Q: The target is a bacterial 2OG-Fe dioxygenase: MQTLRESPETSYGISFALEKIDSIVLDVFKPFFNNLPLDPYIKGNYRLRRLSRFKLSDNELIHLPHGYLYQSKDYNPVVGGVKRQFAELDEELIALYEFKKLVQEVSHYCKLKPGVEIGVHQIRTTCSPKNYGNPAPEGIHQDGADFVAIFSCDRQNIQGGGTHLYMARREKPVFTKVLYPGELLLVNDRDFFHFTTPIKPLEAGVGTRDVFVLTSPSLLVDFED

The starting nanobody, numbered sequentially along its chain, is: QVQLVESGGGLVQAGDSLRVSCAGSGFDFEYYVMGWFRQAPGKEREFVASIFETIFIKYADSVRGRFTISRDNAESMMYLQMNSLKPEDTAVYYCAAGYNFPGDGTSEEDFEYWGQGTQVTVSS

A model of the two together, with the target as the first chain:
């Protein structure tokens, strides 16, 4: 486990860290990535996703009521200022021990306060010989959260998809890595911008990149507003 | 100061090959999408090819299969190998650079720095 320098001025205690999570059996997640709906807010057919929000209370994972994903245009110049609605994660996925464990690990490493909302995005990016996939179509960005965690679940028949961290949009990255299955990148979203490069197939056929992205706070707003 | 300097243009016969090059300086070359555009007399400048990193490549339909774009990040160089040249390929060829991967890398607005151009003339 690689330990990076923590920032004592943040409520989360770290700026960014890369962890390998050996305690999670990744294969249990695979079937759930095959049943994701298209992201209707991004042009092209390469982005599939679900989104739910949760909190941890006494180490119990509590599934919270759904809402709209909302980011200001300052954080997302492509679709910011628009309330976006996505389908929720499958209940069967949420019930997995491995899913609860993933949320617990993120909460532990990020030192999240008890009861804060955690948003969990389940995302598949696809590519084909004719069409690259874009995991980050908004370019170099922040999500507008305090903390972002990216957990790599699977990579099939792809090249590219390197994740970069930046201290400012127009500076060279301070971290660059392809996140392999089981790796968890933890980022203070107030201190860093992030980007993931396009993907294309390594060999003929379709390629896929499967991740969970977790945020705190969830960035969801209630439907009733 | 950012500079893009094209070279290797010249006069060739239809069917010939020619390689043009672009040297970049004053920026972190590897983090830019690099592109070639061309402008024939009396026409608007048009997209030819672009490359992000070494593997994300796009071509205009009119040059696909005949032209090959490549780059050498260690030397801060981009190349365009032009084979089976036609009189219609006659143009000033411009090197362009855009930070990261703006847009889809095929429109002039995706690129913020431009070279002076190198003339390619294909006689029939």
């Amino acid at each position: 486990m690689q330990t990076l320098r923590e920032s004592p001025e943040t409520s989360y205690g770290i700026s960014f860290a890369l962890e390998k999570i050996d305690s999670i059996v990744l294969d249990v997640f695979k079937p759930f990535f095959n049943n994701l709906p298209l992201d209707p807010y991004i042009k092209g057919n390469y982005r599939l996703r679900r989104l739910s929000r949760f909190k941890l209370s006494d180490n119990e994972l509590i599934h919270l009521p759904h809402g709209y994903l909302y980011q200001s245009k300052d954080y997302n110049p492509v679709v910011g200022g628009v309330k976006r609605q996505f389908a929720e994660l499958d209940e069967e996925l949420i019930a997995l021990y491995e899913f609860k464990k993933l949320v617990q690990e993120v909460s532990h490493y990020c030192k999240l306060k008890p009861g804060v909302e955690i948003g969990v995005h389940q995302i598949r990016t696809t590519c084909s010989p004719k069409n690259y996939g874009n995991p980050a179509p908004e370019g170099i960005h922040q999500d507008g959260a305090d903390f972002v965690a990216i957990f790599s679940c699977d990579r099939q028949n792809i090249q590219g998809g390197g994740t970069h961290l930046y201290m400012a949009r127009r500076e060279k990255p301070v971290f660059t890595k392809v996140l392999y299955p089981g790796e968890l990148l933890l980022v203070n979203d107030r201190d860093f911008f992030h980007f993931t490069t396009p993907i294309k197939p390594l060999e003929a056929g379709v390629g896929t990149r499967d991740v969970f992205v977790l945020t705190s706070p969830s960035l969801l707003v209630d439907f009733e507003d | 100061q950012v500079q893009l300097v094209e070279s290797g243009g010249g006069l060739v016969q239809a069917g010939d090959s020619l390689r043009v090059s672009c040297a970049g300086s004053g920026f972190d070359f590897e983090y830019y999408v690099m592109g070639w555009f061309r402008q024939a007399p009396g026409k608007e400048r048009e997209f030819v090819a672009s490359i992000f990193e070494t593997i994300f490549i796009k071509y205009a339909d009119s040059v696909r299969g005949r032209f090959t774009i490549s780059r050498d990040n260690a030397e801060s160089m981009m190349y365009l190998q032009m084979n089976s040249l036609k009189p219609e390929d006659t143009a000033v060829y411009y090197c362009a650079a855009g930070y990261n991967f703006p847009g889809d890398g095929t429109s002039e607005e995706d690129f913020e720095y431009w070279g002076q151009g190198t003339q390619v003339t294909v006689s029939s």

A: All structures and changes in binding described here are predictions, not measurements.

Q: The first step is E112D in the binder's CDR3, where Glu112 forms a salt bridge with the target's Arg170. What happens?

A: The modelled interface improves, and this design becomes the current lead. Asp112 keeps the salt bridge. Its shorter side chain may hold the charge in place with less flexibility.

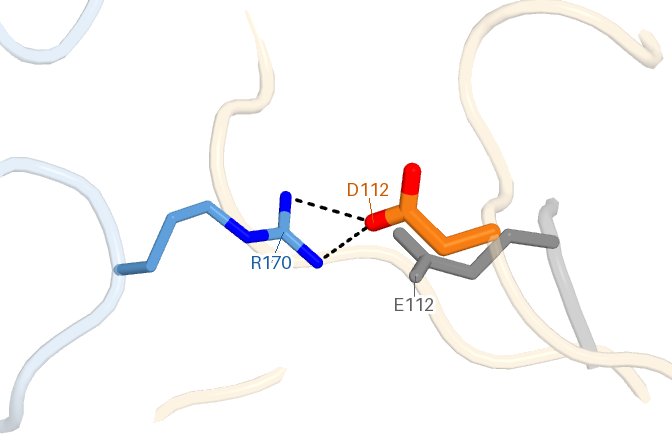
E112D beside target Arg170, with the old side chain gray, the new one orange and the target's residues blue. In every panel, a dashed line is a polar contact in that particular model; the text follows the consensus of the predictions, so the two can differ.

Q: Next, Y99F and F101Y in CDR3. Tyr99 lies against target Ile140, Arg169 and Arg170 and hydrogen-bonds to the Glu171 backbone, while Phe101 grazes Gly139.

A: The pair is predicted to improve binding, and both carry forward. Phe99 loses the hydrogen bond but packs against all four residues. Tyr101 reaches target Phe195 and Pro198, while binder Phe52 leaves Phe195. Better ring packing may be responsible, though this step cannot apportion the credit.

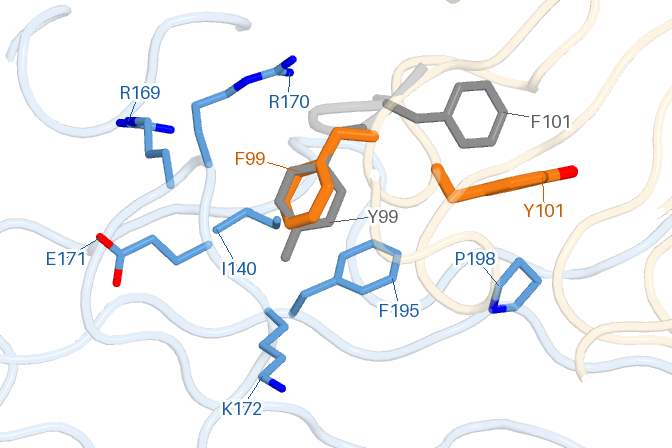
Y99F and F101Y with target Ile140, Arg169 to Lys172, Phe195 and Pro198.

Q: What about E53S in CDR2? Glu53 only brushes the target's His164 and Thr197.

A: It is far inferior by the score, and no reliable pose emerges. Such light contacts do not explain the loss; Glu53 might help shape its loop.

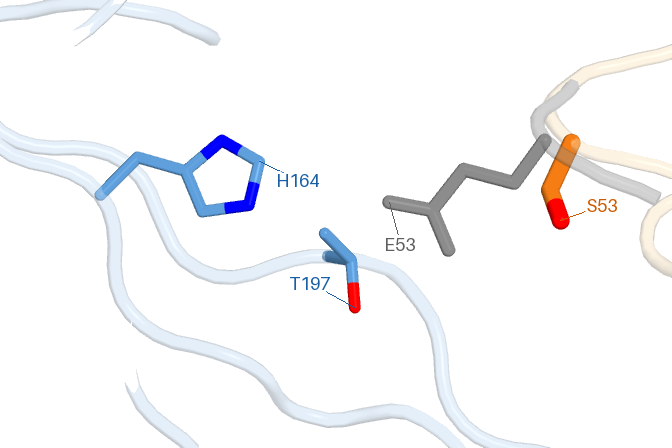
E53S near target His164 and Thr197.

Q: Also in CDR2, Phe56 rests against target Tyr132, Pro198, Ile199 and Lys200. What does F56E do?

A: It is predicted to impair binding greatly, and the nanobody cannot be placed with confidence. A carboxylate probably suits this largely nonpolar patch poorly, despite the nearby lysine.

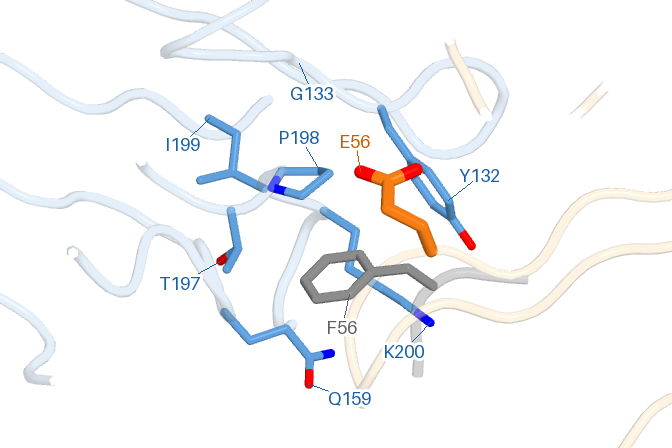
F56E overlaid on the earlier pose, with target Tyr132 and Thr197 to Lys200.

Q: D112P replaces the aspartate paired with target Arg170. How does it fare?

A: The modelled interface deteriorates sharply. Pro112 makes no lasting target contact. Binder Tyr113 gains a hydrogen bond to Arg170, but binder Asn100 loses its packing on Phe195. The missing charge likely matters, and proline may also distort CDR3.

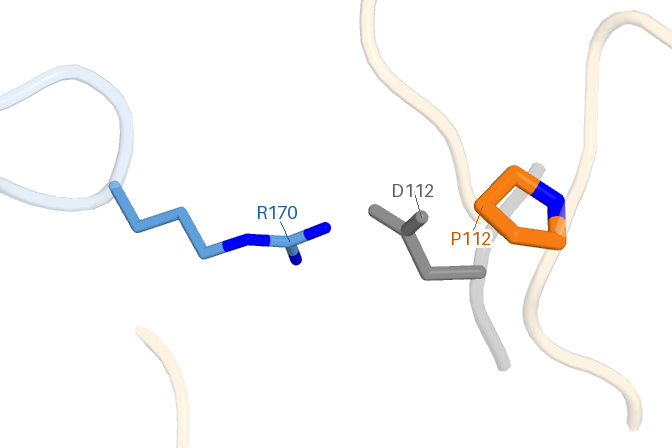
D112P beside target Arg170.

Q: Now Y31L in CDR1 with F52P in CDR2. Tyr31 leans on target Lys172 and Pro173, and Phe52 on Thr197 and Pro198.

A: Together they are far inferior by the score, leaving the pose uncertain. Two aromatic contacts go at once, and proline may strain the backbone, so neither change can be singled out.

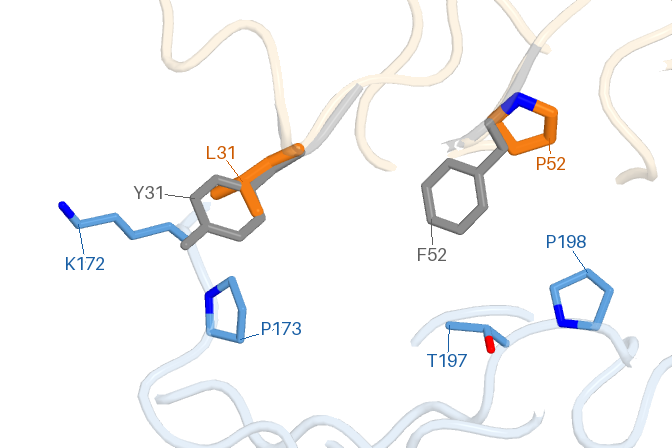
Y31L and F52P overlaid on the earlier pose, with target Lys172, Pro173, Thr197 and Pro198.

Q: And F56M, at the ring that meets target Tyr132 and Pro198 to Lys200?

A: Predicted binding is severely impaired, with no dependable pose. Methionine is nonpolar but flexible, which suggests that hydrophobicity alone is not enough here.

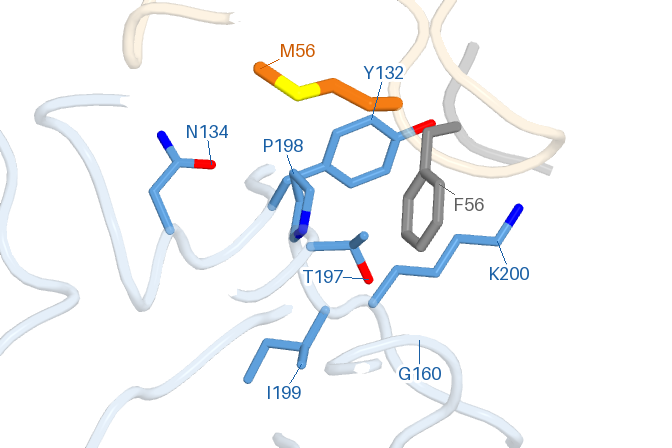
F56M with target Tyr132 and Thr197 to Lys200.

Q: In CDR3, Asn100 packs against target Ile140 and Phe195 and hydrogen-bonds to Tyr166. What follows from N100M?

A: The modelled interface deteriorates. Met100 only skims Ile140, while binder Lys58 loses its packing on Tyr132 and binder Tyr101 on Pro198. A compact polar group seems to fit better than a longer chain that cannot make that hydrogen bond.

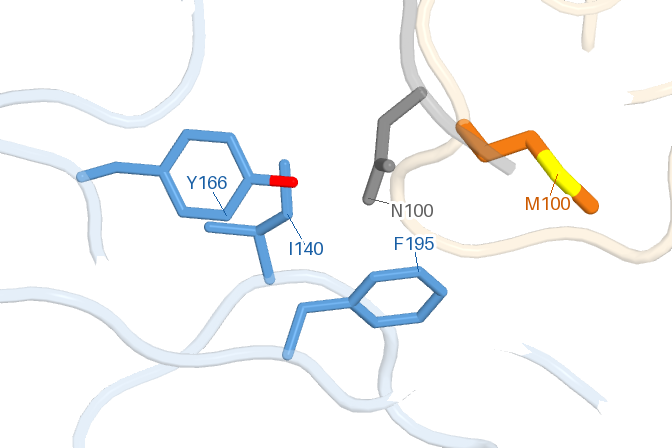
N100M with target Ile140, Tyr166 and Phe195.

Q: F99Y restores a hydroxyl to the ring lying on target Ile140 and Arg169 to Glu171. What is the result?

A: It is inferior by the score. Tyr99 regains the hydrogen bond to the Glu171 backbone but no longer packs on that residue. The bond may not repay the cost of taking the hydroxyl out of water. This isolates a preference for Phe99 when Tyr101 is present.

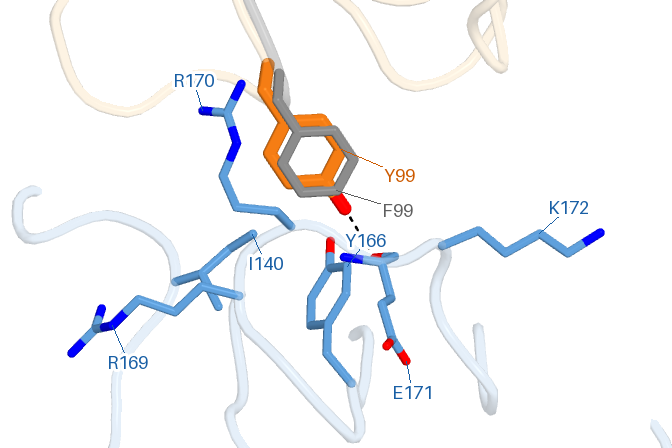
F99Y with target Ile140, Tyr166 and Arg169 to Lys172.

Q: F56W enlarges the ring against target Tyr132 and Pro198 to Lys200. How does that go?

A: The modelled interface deteriorates greatly, and no pose is convincing. The indole may be too bulky for the space, so aromatic character alone seems insufficient too.

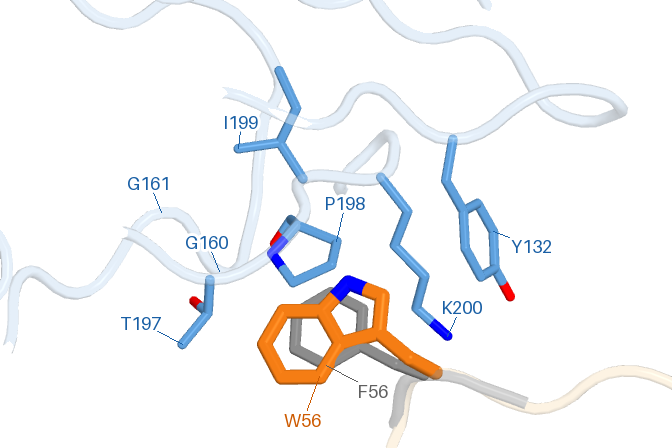
F56W with target Tyr132, Gly160, Gly161 and Thr197 to Lys200.

Q: What about F56S, which puts a small side chain against those same residues?

A: It is predicted to impair binding heavily, again without a trustworthy pose. Serine presumably leaves most of the patch uncovered.

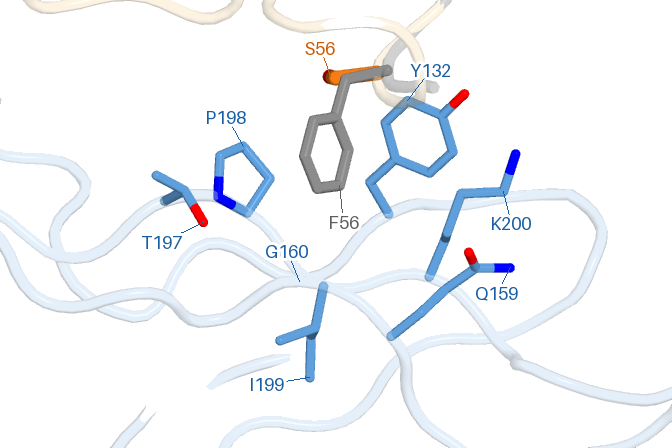
F56S overlaid on the earlier pose, with target Tyr132 and Thr197 to Lys200.

Q: Next come I55L and F99D. In CDR2, Ile55 packs on target Gln159 and Lys200 and makes backbone hydrogen bonds with Tyr132 and Lys200. Phe99 covers Ile140 and Arg169 to Glu171.

A: The pair is far inferior by the score. Leu55 keeps the same contacts. Asp99 forms a salt bridge with Arg170 but packs on nothing else, and binder Asn100 trades Phe195 packing for a hydrogen bond to the Ile140 backbone. Losing the ring is the likelier cause, though neither change is tested alone.

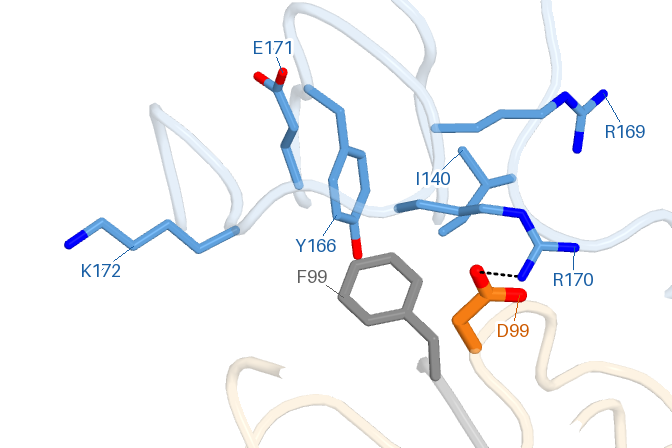
F99D with target Ile140, Tyr166 and Arg169 to Lys172.

Q: And Y31E with F56Y? Tyr31 contacts target Lys172 and Pro173, and Phe56 contacts Tyr132 and Pro198 to Lys200.

A: The modelled interface deteriorates drastically, and the placement is uncertain. Glu31 gives up a ring and the Tyr56 hydroxyl may crowd its site, but either could be responsible.

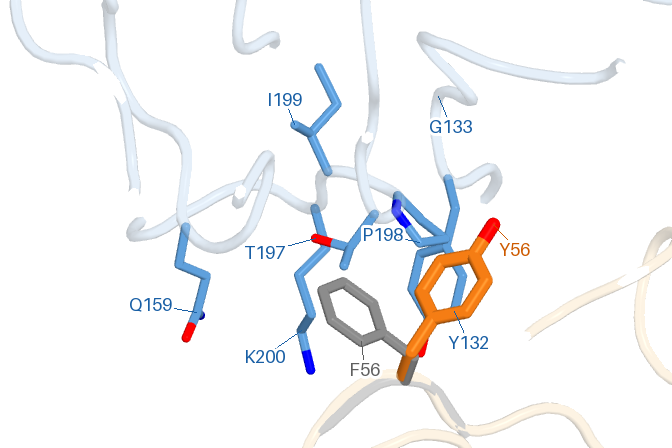
F56Y overlaid on the earlier pose, with target Tyr132 and Thr197 to Lys200.

Q: In CDR1, Asp28 makes only glancing contact with target Lys172. What does D28P do?

A: It is predicted to improve binding greatly and joins the current lead. Pro28 packs against Glu171 and Lys172. Binder Tyr31 gains His164, and binder Tyr32 packs on Arg170 and hydrogen-bonds to its backbone. In exchange, Phe99 loses its packing on Ile140 and Glu171, and Asn100 on Ile140. Proline may stiffen CDR1 in a helpful shape, and it removes a negative charge near Glu171.

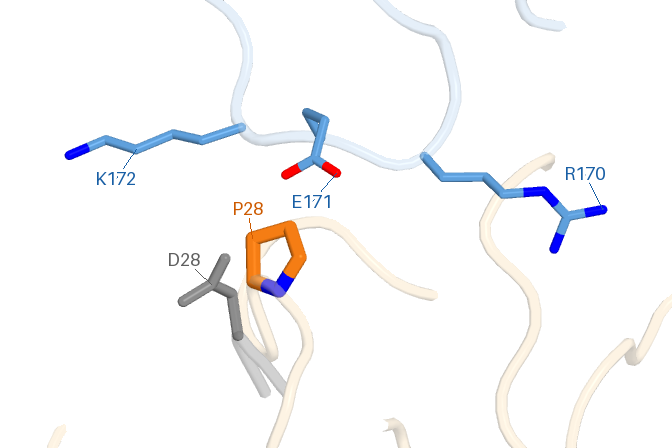
D28P with target Arg170, Glu171 and Lys172.

Q: Pro102 in CDR3 lightly touches the target loop from Ala136 to Gly139. How does P102I compare?

A: Predicted binding is essentially unchanged, so the current lead keeps its proline. Ile102 packs on Glu138, but a nonpolar contact with this charged residue apparently adds little.

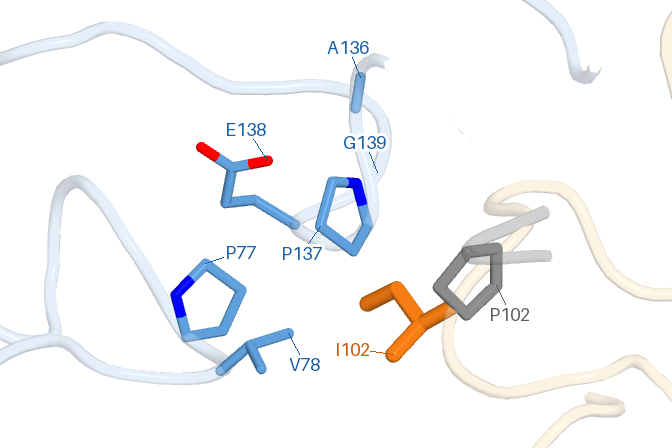
P102I with target Pro77, Val78 and Ala136 to Gly139.

Q: In the current lead, Asp112 has just a faint contact with target Arg170. What happens with D112G?

A: The variant is far inferior by the score. Gly112 has no stable target contact, and binder Tyr32 loses its packing on Arg170. The aspartate may help position that arginine through its charge, or glycine may loosen CDR3.

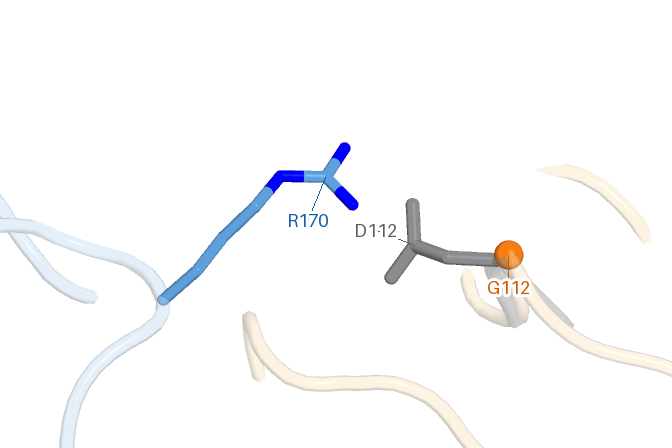
D112G beside target Arg170.

Q: Which design is best overall?

A: The one carrying D28P, Y99F, F101Y and E112D. It is far superior to the start by the score, and its interface is predicted with confidence.

Its sequence is: QVQLVESGGGLVQAGDSLRVSCAGSGFPFEYYVMGWFRQAPGKEREFVASIFETIFIKYADSVRGRFTISRDNAESMMYLQMNSLKPEDTAVYYCAAGFNYPGDGTSEEDFDYWGQGTQVTVSS

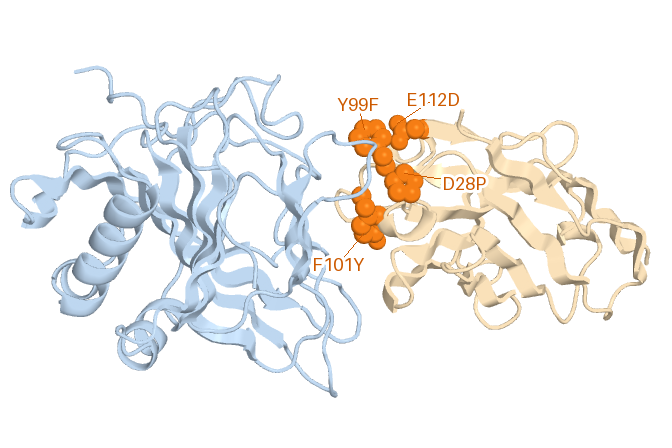
The whole final complex, with the target pale blue, the binder pale orange and the side chains that differ from the start as orange spheres.

Q: What does this target want from a binder?

A: The predictions favor aromatic packing on the target stretch from Phe195 to Lys200, supplied by binder Phe52, Phe56 and Tyr101. Position 56 appears to need phenylalanine's size and shape. Beside it, binder Ile55 and Ile57 make backbone hydrogen bonds with target Lys200 and Tyr132.

Along target Arg169 to Pro173, they favor a rigid proline at binder position 28, tyrosines at 31 and 32, a plain phenyl ring at 99 and a short acidic side chain at 112, with Tyr113 hydrogen-bonding to Arg170. They also favor keeping the binder's polar Asn100 near target Ile140, and its Glu53 despite little direct contact.

They disfavor charged, small, flexible or bulkier residues at 56, serine at 53, methionine at 100, tyrosine at 99, and proline or glycine at 112. Giving up the rings at 31, 52 or 99 also looks risky, though that evidence comes only from paired changes.